# Mutating an antibody Fv against a C-type lectin domain-containing protein

The target is a C-type lectin domain-containing protein from Percomorphaceae: MYFTSTMYKVLCVVDAGWRNDDCSKRRPFSCFHNGLVLVKENKTWEEAMERCRQQHRDLVSVTSESVLLETLRTSRWAQAARVWTGLRFLAGGWLWVSGETVSYQAWSPGETPQCPAWIRRCGALSLEGRRWESWDCADTLNFVCNIE

The starting Fv, numbered sequentially along each chain, is: VH: EVQLQESGPSLVKPSQTLSLTCSVTGDSITLGYWSWIRKFPGNKLEYMGYIDLFGDALYHPSLKSRISITRDTSKNQYYLQLNSVTTEDTATYYCASGSSSVWGAGTTVTVSS VL: DIVLTQSPATLSVTPGDSVSLSCRASQSVSAALHWYQQKSHESPRLLIKYAKTLASGIPSRFSGSGSGTDFTLSINSVETEDFGMYFCQQSHLRLKTFGGGTKLEIK

Predicted structure:
Amino acid sequence: MYFTSTMYKVLCVVDAGWRNDDCSKRRPFSCFHNGLVLVKENKTWEEAMERCRQQHRDLVSVTSESVLLETLRTSRWAQAARVWTGLRFLAGGWLWVSGETVSYQAWSPGETPQCPAWIRRCGALSLEGRRWESWDCADTLNFVCNIE
Amino acid sequence: EVQLQESGPSLVKPSQTLSLTCSVTGDSITLGYWSWIRKFPGNKLEYMGYIDLFGDALYHPSLKSRISITRDTSKNQYYLQLNSVTTEDTATYYCASGSSSVWGAGTTVTVSS
Amino acid sequence: DIVLTQSPATLSVTPGDSVSLSCRASQSVSAALHWYQQKSHESPRLLIKYAKTLASGIPSRFSGSGSGTDFTLSINSVETEDFGMYFCQQSHLRLKTFGGGTKLEIK
Repeated sequence: MYFTSTMYKVLCVVDAGWRNDDCSKRRPFSCFHNGLVLVKENKTWEEAMERCRQQHRDLVSVTSESVLLETLRTSRWAQAARVWTGLRFLAGGWLWVSGETVSYQAWSPGETPQCPAWIRRCGALSLEGRRWESWDCADTLNFVCNIE
Repeated sequence: EVQLQESGPSLVKPSQTLSLTCSVTGDSITLGYWSWIRKFPGNKLEYMGYIDLFGDALYHPSLKSRISITRDTSKNQYYLQLNSVTTEDTATYYCASGSSSVWGAGTTVTVSS
Repeated sequence: DIVLTQSPATLSVTPGDSVSLSCRASQSVSAALHWYQQKSHESPRLLIKYAKTLASGIPSRFSGSGSGTDFTLSINSVETEDFGMYFCQQSHLRLKTFGGGTKLEIK
């Protein structure tokens, strides 16, 4: 159900399948860039995680500055100001749903990562702020999956 | 401390192109995104668009055919170009940081024969 | 697009009164709602970010509440320097939109 793409090629996924198409088409679609894919569907965090796992790997783990920049570049087609990442607050700490260690930190100024608000238990990437924000997991956002 | 200052003409004739410059001091424009906002004579604010850290712009759909936002990173400036202006484009134009926490002083542009 | 409707359009008060200004969104913006003040001949000034958080240097008589679609800016004991325009703005979408504004004027 999915393809990897190179830096020089954009492949788009329309709802029921894969095709090499113009990303400006009017249908829901996904575009691939450097092992990441933006899914332009509005899903809760849990739904987004499941959607990634059905067709790719997991919601993106933003584990370095280079992954942060590629996530931002992949997300240029999003209309929402934020996209879901794999960041989740569980058992007293933030974790990547993929299982990777949370060592790289990119929290927005004013975030309190040790003590997030009770309804803000999921991590989103602010596209304009280039930083992580704790966010209400029940909100619906576009999201970025890791393909590999 | 980030400061923004608009510059450009105060009078533009109909059908001409409005060109404005925002000079940014105290931060690099390559590290964030930067906006143009205008206020019409009825106290209505319109978000015109922004330029991001990659040099890509997003525009208000009503302006998309007429607007261009660009930057010169060596001068730490970004620009507004609005083509084919009419009297309805008479407004005070502001540049603002991406969070809109810092605004320029604004420049009033009148479109008139 | 997200339409922000502010009410009332004009609010006439005496210094010392406490007031509330309303902003209603056409669809949920979660907490991505901000309040600005603009006095005559000045640039807009950020008052409240993310619905409830006071911006740096803003007096504590200002407060914000709400989430989703219904938001309120409250001013406890209005001072003469508070008269002017108040705008809400959403940042839920990349394409920001502003409310039509509320004019706070002296009675």

All structures and binding effects described here are computed, not measured.

## Design 1

Heavy L53 rests against target R130, while light L93 only grazes target Q79, A80 and A81. What does heavy L53S/light L93F do?

Prediction: The pair strongly destabilizes the complex, so the starting design is kept. No reliable binding pose emerges, which leaves no contacts to explain the result or single out either mutation.

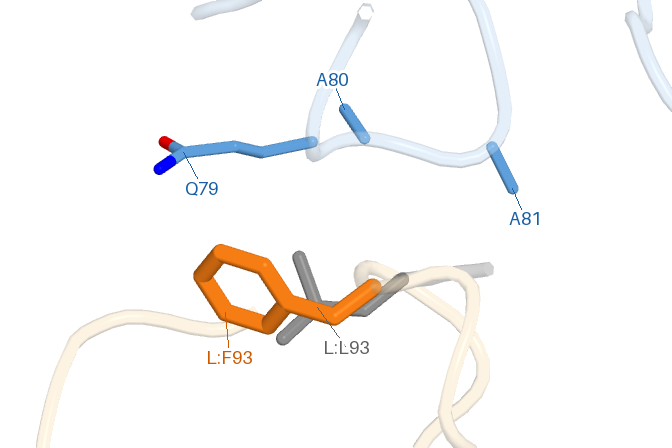
Light L93F is shown beside target Q79, A80 and A81, with the old side chain gray, the new one orange and target residues blue. Throughout, dashed lines are the polar contacts of just the one model drawn; the description keeps to bonds found in a majority of the models.

## Design 2

Light H92, in CDR-L3, forms a backbone-to-backbone hydrogen bond with target A81. How does light H92F fare?

Prediction: It stabilizes the complex and is carried forward. Light F92 keeps the backbone bond and adds packing against target L141. A nonpolar ring probably suits this leucine better than polar histidine does.

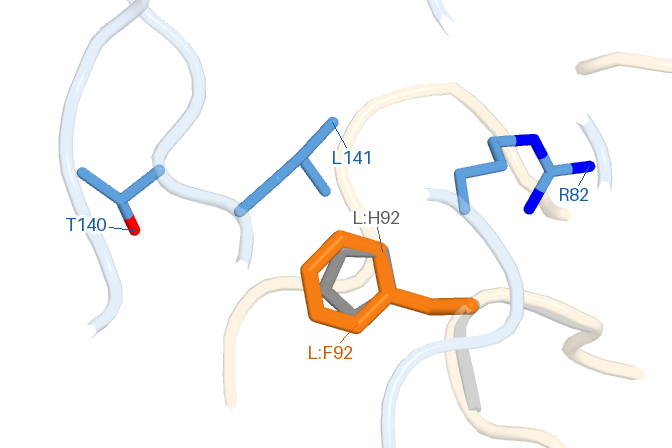
Light H92F is shown with target R82, T140 and L141.

## Design 3

The backbone of heavy L31 hydrogen-bonds to target R130, and light A31 just reaches target R120 and W135. What follows from heavy L31S/light A31I?

Prediction: The complex is stabilized, and both mutations join the best design so far. Heavy S31 retains the backbone bond, while light I31 packs against target R120 and W135. Isoleucine plausibly fills space that alanine leaves open, though neither mutation is tested alone.

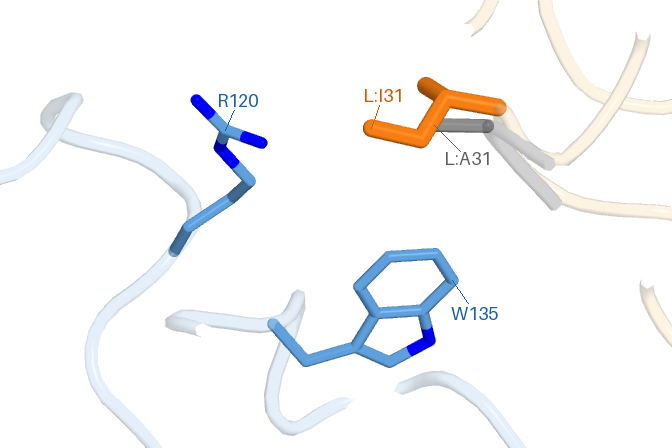
Light A31I appears beside target R120 and W135.

## Design 4

Heavy Y33 lies against target L127 and E128 and hydrogen-bonds to that leucine's backbone. Heavy S101, in CDR-H3, has no lasting target contact. What is the effect of heavy Y33W/S101P?

Prediction: Together they stabilize the complex, and both are kept. Heavy W33 gives up the hydrogen bond but still covers both target residues, and heavy P101 makes no lasting contact. The broader ring may pack better, or proline may stiffen its loop; their contributions cannot be separated.

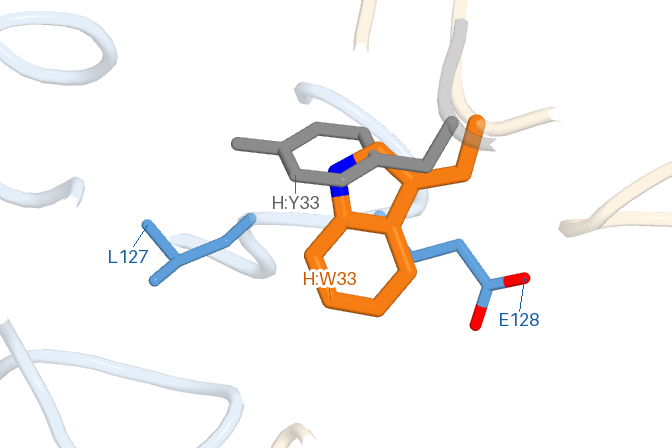
Heavy Y33W is drawn with target L127 and E128.

## Design 5

Heavy F54, in CDR-H2, sits against L72 and R73 on a target helix. Heavy G98, in CDR-H3, brushes target E128. What happens with heavy F54A/G98R?

Prediction: The complex is strongly destabilized, and the best design so far stands. Heavy A54 no longer holds the helix, and heavy R98 meets target E128 without a salt bridge. Light F92 also loses the packing it has on target W135 in the best design so far. Both the missing ring and crowding by arginine could contribute.

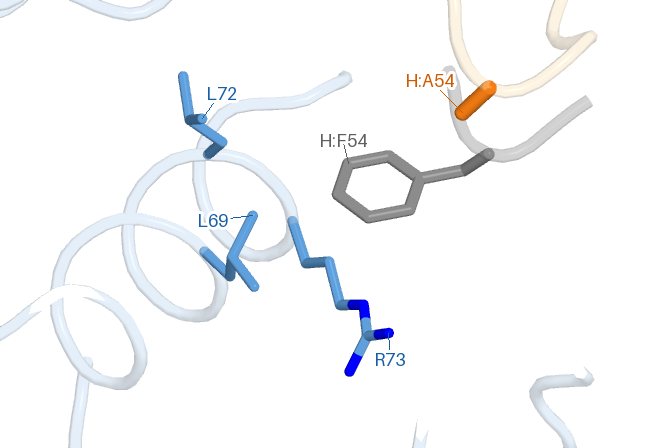
Heavy F54A is shown with target L69, L72 and R73.

## Design 6

Heavy F54 contacts target L72 and R73, and light Y50, in CDR-L2, hydrogen-bonds to target R82 and E133. How does heavy F54Y/light Y50F, which adds one hydroxyl and removes another, compare?

Prediction: It greatly destabilizes the complex and is dropped. Light F50 loses both hydrogen bonds. Heavy Y54 bonds to the backbone of target R73 and packs against target R73 and R76, but leaves target L72. The new bond apparently cannot offset the losses at these two sites.

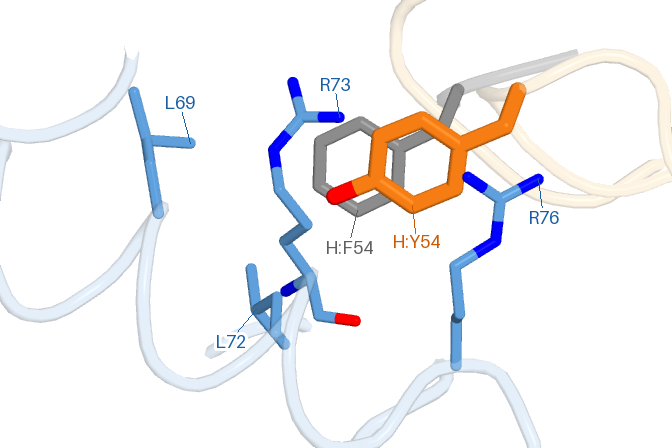
Heavy F54Y appears with target L69, L72, R73 and R76.

## Design 7

Light F92 packs against target W135 and L141 and shares a backbone bond with target A81. Light L93 skims target Q79, A80 and A81. What does light F92D/L93A do?

Prediction: The pair destabilizes the complex and is not kept. Light D92 retains only the backbone bond, and light A93 grazes only target A81. A small, charged aspartate probably matches the nonpolar patch poorly, although trimming the leucine may matter too.

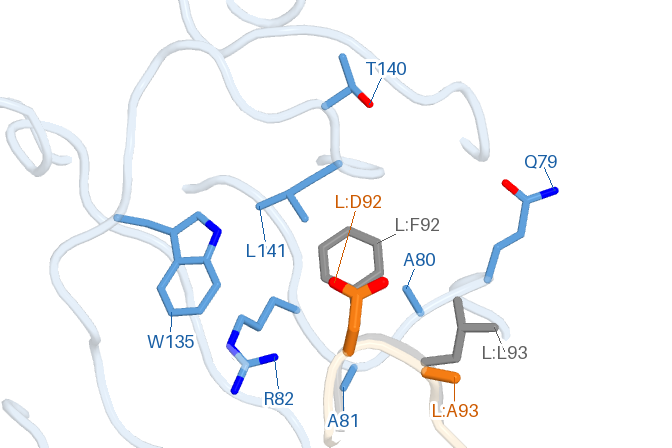
Light F92D/L93A is shown with target residues including Q79, A80, A81, W135 and L141.

## Design 8

The ring of heavy F54 meets target L72 and R73, and that of light F92 meets target W135 and L141. What if each gains a hydroxyl through heavy F54Y/light F92Y?

Prediction: This destabilizes the complex, so both phenylalanines stay. Heavy Y54 again trades target L72 for R76. Light Y92 keeps its contacts with target A81 and L141 and bonds to the backbone of target T140, but loses target W135. Nonpolar packing may be worth more here than the added hydrogen bond.

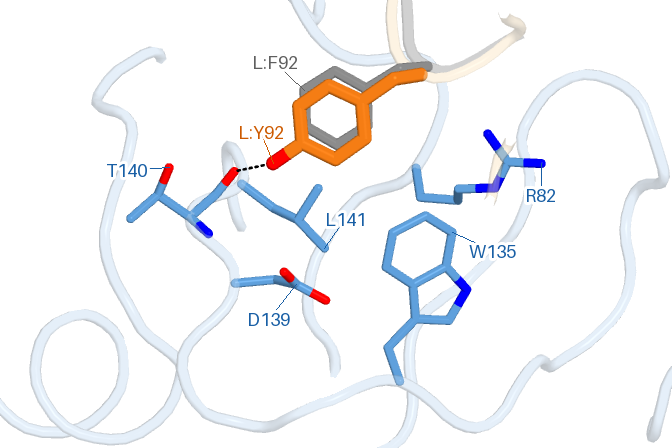
Light F92Y is drawn with target R82, W135, D139, T140 and L141.

## Design 9

Heavy L53 leans on target R130, and heavy G98 lightly touches target E128. How does the complex respond to heavy L53E/G98K?

Prediction: It is destabilized, and neither mutation is retained. Heavy E53 keeps the packing and adds a salt bridge to target R130, while heavy K98 scarcely reaches target E128. These contacts do not explain the decline. Stripping water from the new charges, or losing glycine's flexibility, may be the cost.

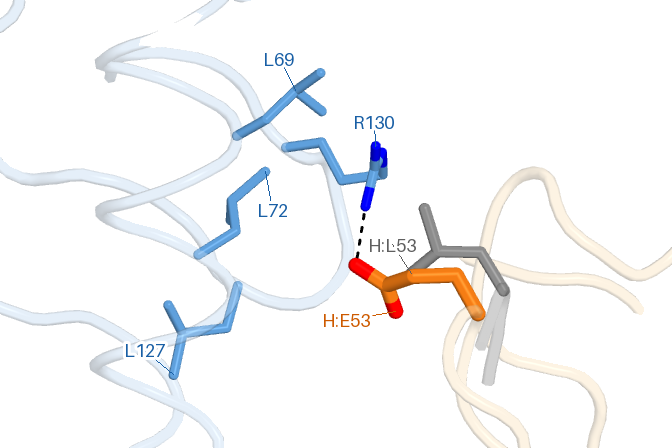
Heavy L53E appears with target L69, L72, L127 and R130.

## Design 10

Heavy F54 presses against target L72 and R73. What does heavy F54K do on its own?

Prediction: It sharply destabilizes the complex and is discarded. Heavy K54 leaves the helix for target R130. Elsewhere, heavy W33 loses target L127, and light S30 and F92 lose target W135. A positive charge probably fits poorly beside the helix's leucine and arginines, and the ring may help seat the whole Fv.

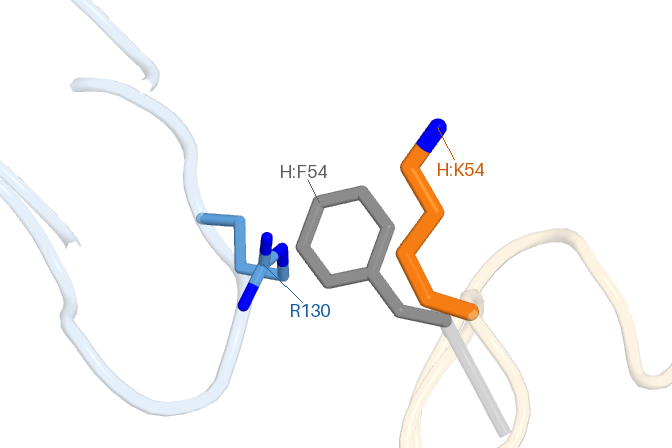
Heavy F54K is shown near target R130, with the old binder laid onto the new pose.

## Design 11

Heavy S31, in CDR-H1, hydrogen-bonds through its backbone to target R130. What comes of heavy S31T?

Prediction: Stability is essentially unchanged, and serine stays. Heavy T31 only brushes target R130, while light Y50 replaces light F92 in packing against target W135. The backbone bond may contribute little, or the rearrangement may compensate.

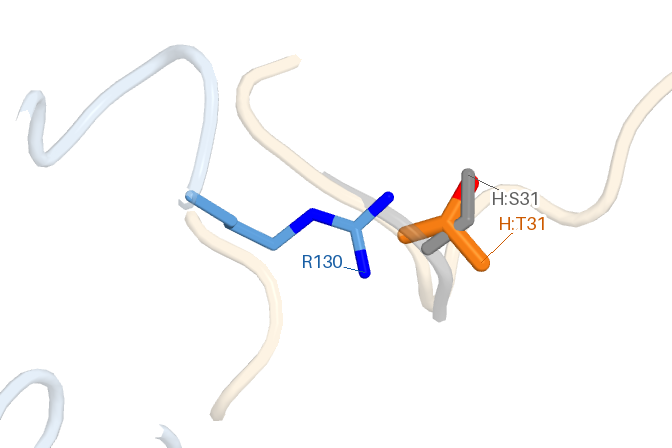
Heavy S31T is drawn beside target R130.

## Design 12

Heavy W33, also in CDR-H1, covers target L127 and E128. How does heavy W33M fare?

Prediction: Methionine destabilizes the complex, so tryptophan remains. Heavy M33 packs only against target E128, and light R94 shifts from target A78 toward target R76 and L127. A slim, flexible side chain probably covers this loop less well than a broad ring.

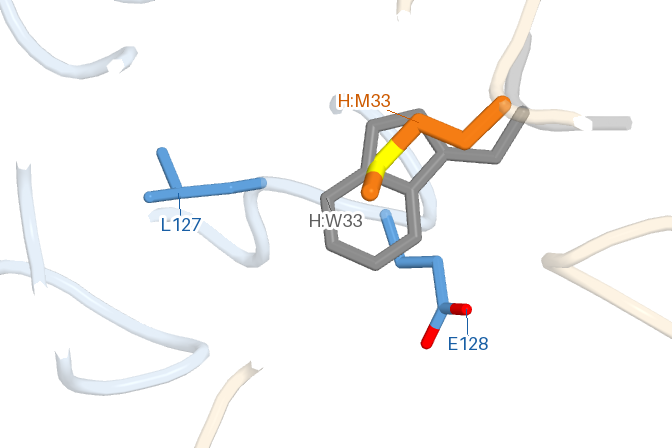
Heavy W33M is shown with target L127 and E128.

## Design 13

Heavy G98 makes only glancing contact with target E128. What is the effect of heavy G98N?

Prediction: The mutation destabilizes the complex and is set aside. Heavy N98 does pack against target E128, and several light-chain contacts shift, so the contacts offer no clear cause. Glycine may permit a loop shape that larger residues strain, which would also fit the paired designs carrying arginine or lysine here.

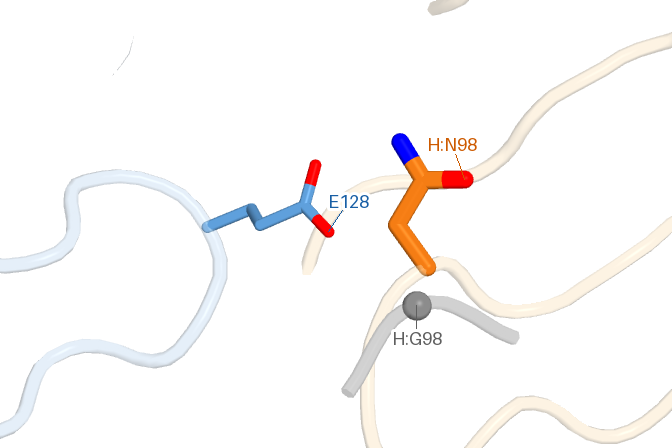
Heavy G98N appears beside target E128.

## Design 14

Light F92 rests on target W135 and L141. Light R94 hydrogen-bonds to the target backbone at R76, A78 and Q79 and lies against target W77 and A78. What does light F92N/R94I do?

Prediction: The complex is destabilized, and the best design so far holds. Light N92 keeps only its backbone bond to target A81. Light I94 keeps the bond to target Q79 and packs along target Q79 to A81, but loses the other bonds. Losing the ring, arginine's hydrogen-bond donors or both is the likely cause.

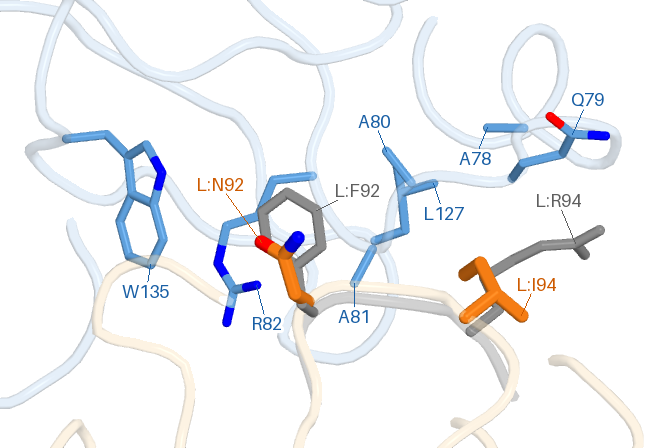
Light F92N/R94I is shown with target A78, Q79, A80, A81, R82, L127 and W135.

## Design 15

Heavy F54 contacts target L72 and R73, and light F92 contacts target A81, W135 and L141. What happens with the branched side chains of heavy F54V/light F92I?

Prediction: They strongly destabilize the complex and are not adopted. Heavy V54 has no persistent target contact, and light I92 retains just the backbone bond to target A81. Nonpolar character alone seems insufficient without the reach of a ring at one or both sites.

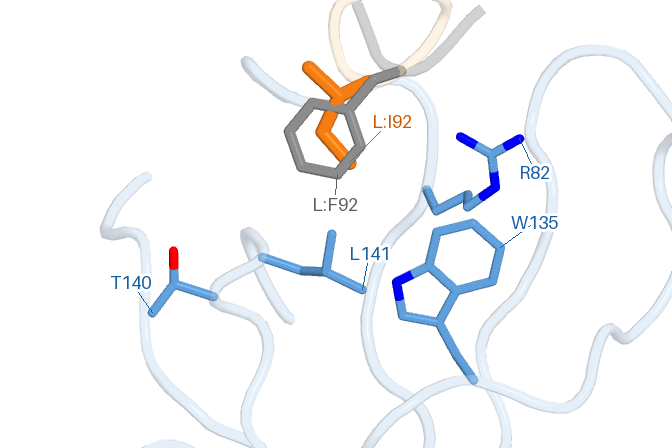
Light F92I is drawn with target R82, W135, T140 and L141.

## What this target wants from a binder

The overall best is design 4, carrying heavy L31S/Y33W/S101P and light A31I/H92F. It is predicted to stabilize the complex greatly relative to the start.

Its sequence is: VH: EVQLQESGPSLVKPSQTLSLTCSVTGDSITSGWWSWIRKFPGNKLEYMGYIDLFGDALYHPSLKSRISITRDTSKNQYYLQLNSVTTEDTATYYCASGSSPVWGAGTTVTVSS VL: DIVLTQSPATLSVTPGDSVSLSCRASQSVSIALHWYQQKSHESPRLLIKYAKTLASGIPSRFSGSGSGTDFTLSINSVETEDFGMYFCQQSFLRLKTFGGGTKLEIK

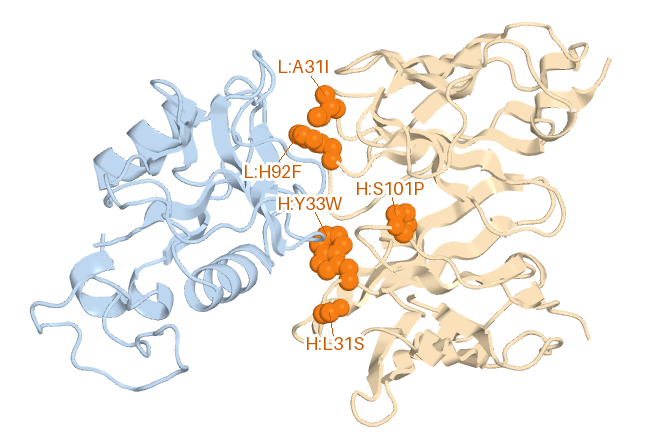
The whole final complex is shown with the target pale blue, the binder pale orange and side chains that differ from the start as orange spheres.

The predictions favor three aromatic side chains: heavy F54 on target L72 and R73, heavy W33 over target L127 and E128, and light F92 against target W135 and L141. Each is supported by a single-mutation comparison. Nonpolar packing by light I31 on target R120 and W135, and by heavy L53 on target R130, also appears useful, though that evidence comes from paired mutations.

Around these, the favored design keeps polar partners. Light Y50 bonds to target R82 and E133, and light R94 to the target backbone at R76, A78 and Q79. Modelled salt bridges join heavy D56 to target R76 and light K96 to target E128, although neither is tested. Heavy position 31 accepts serine or threonine.

The predictions argue against replacing the rings with smaller or charged side chains, turning both phenylalanines into tyrosine, or adding a larger residue at heavy G98. They favor preserving close packing over pursuing an extra hydrogen bond or salt bridge.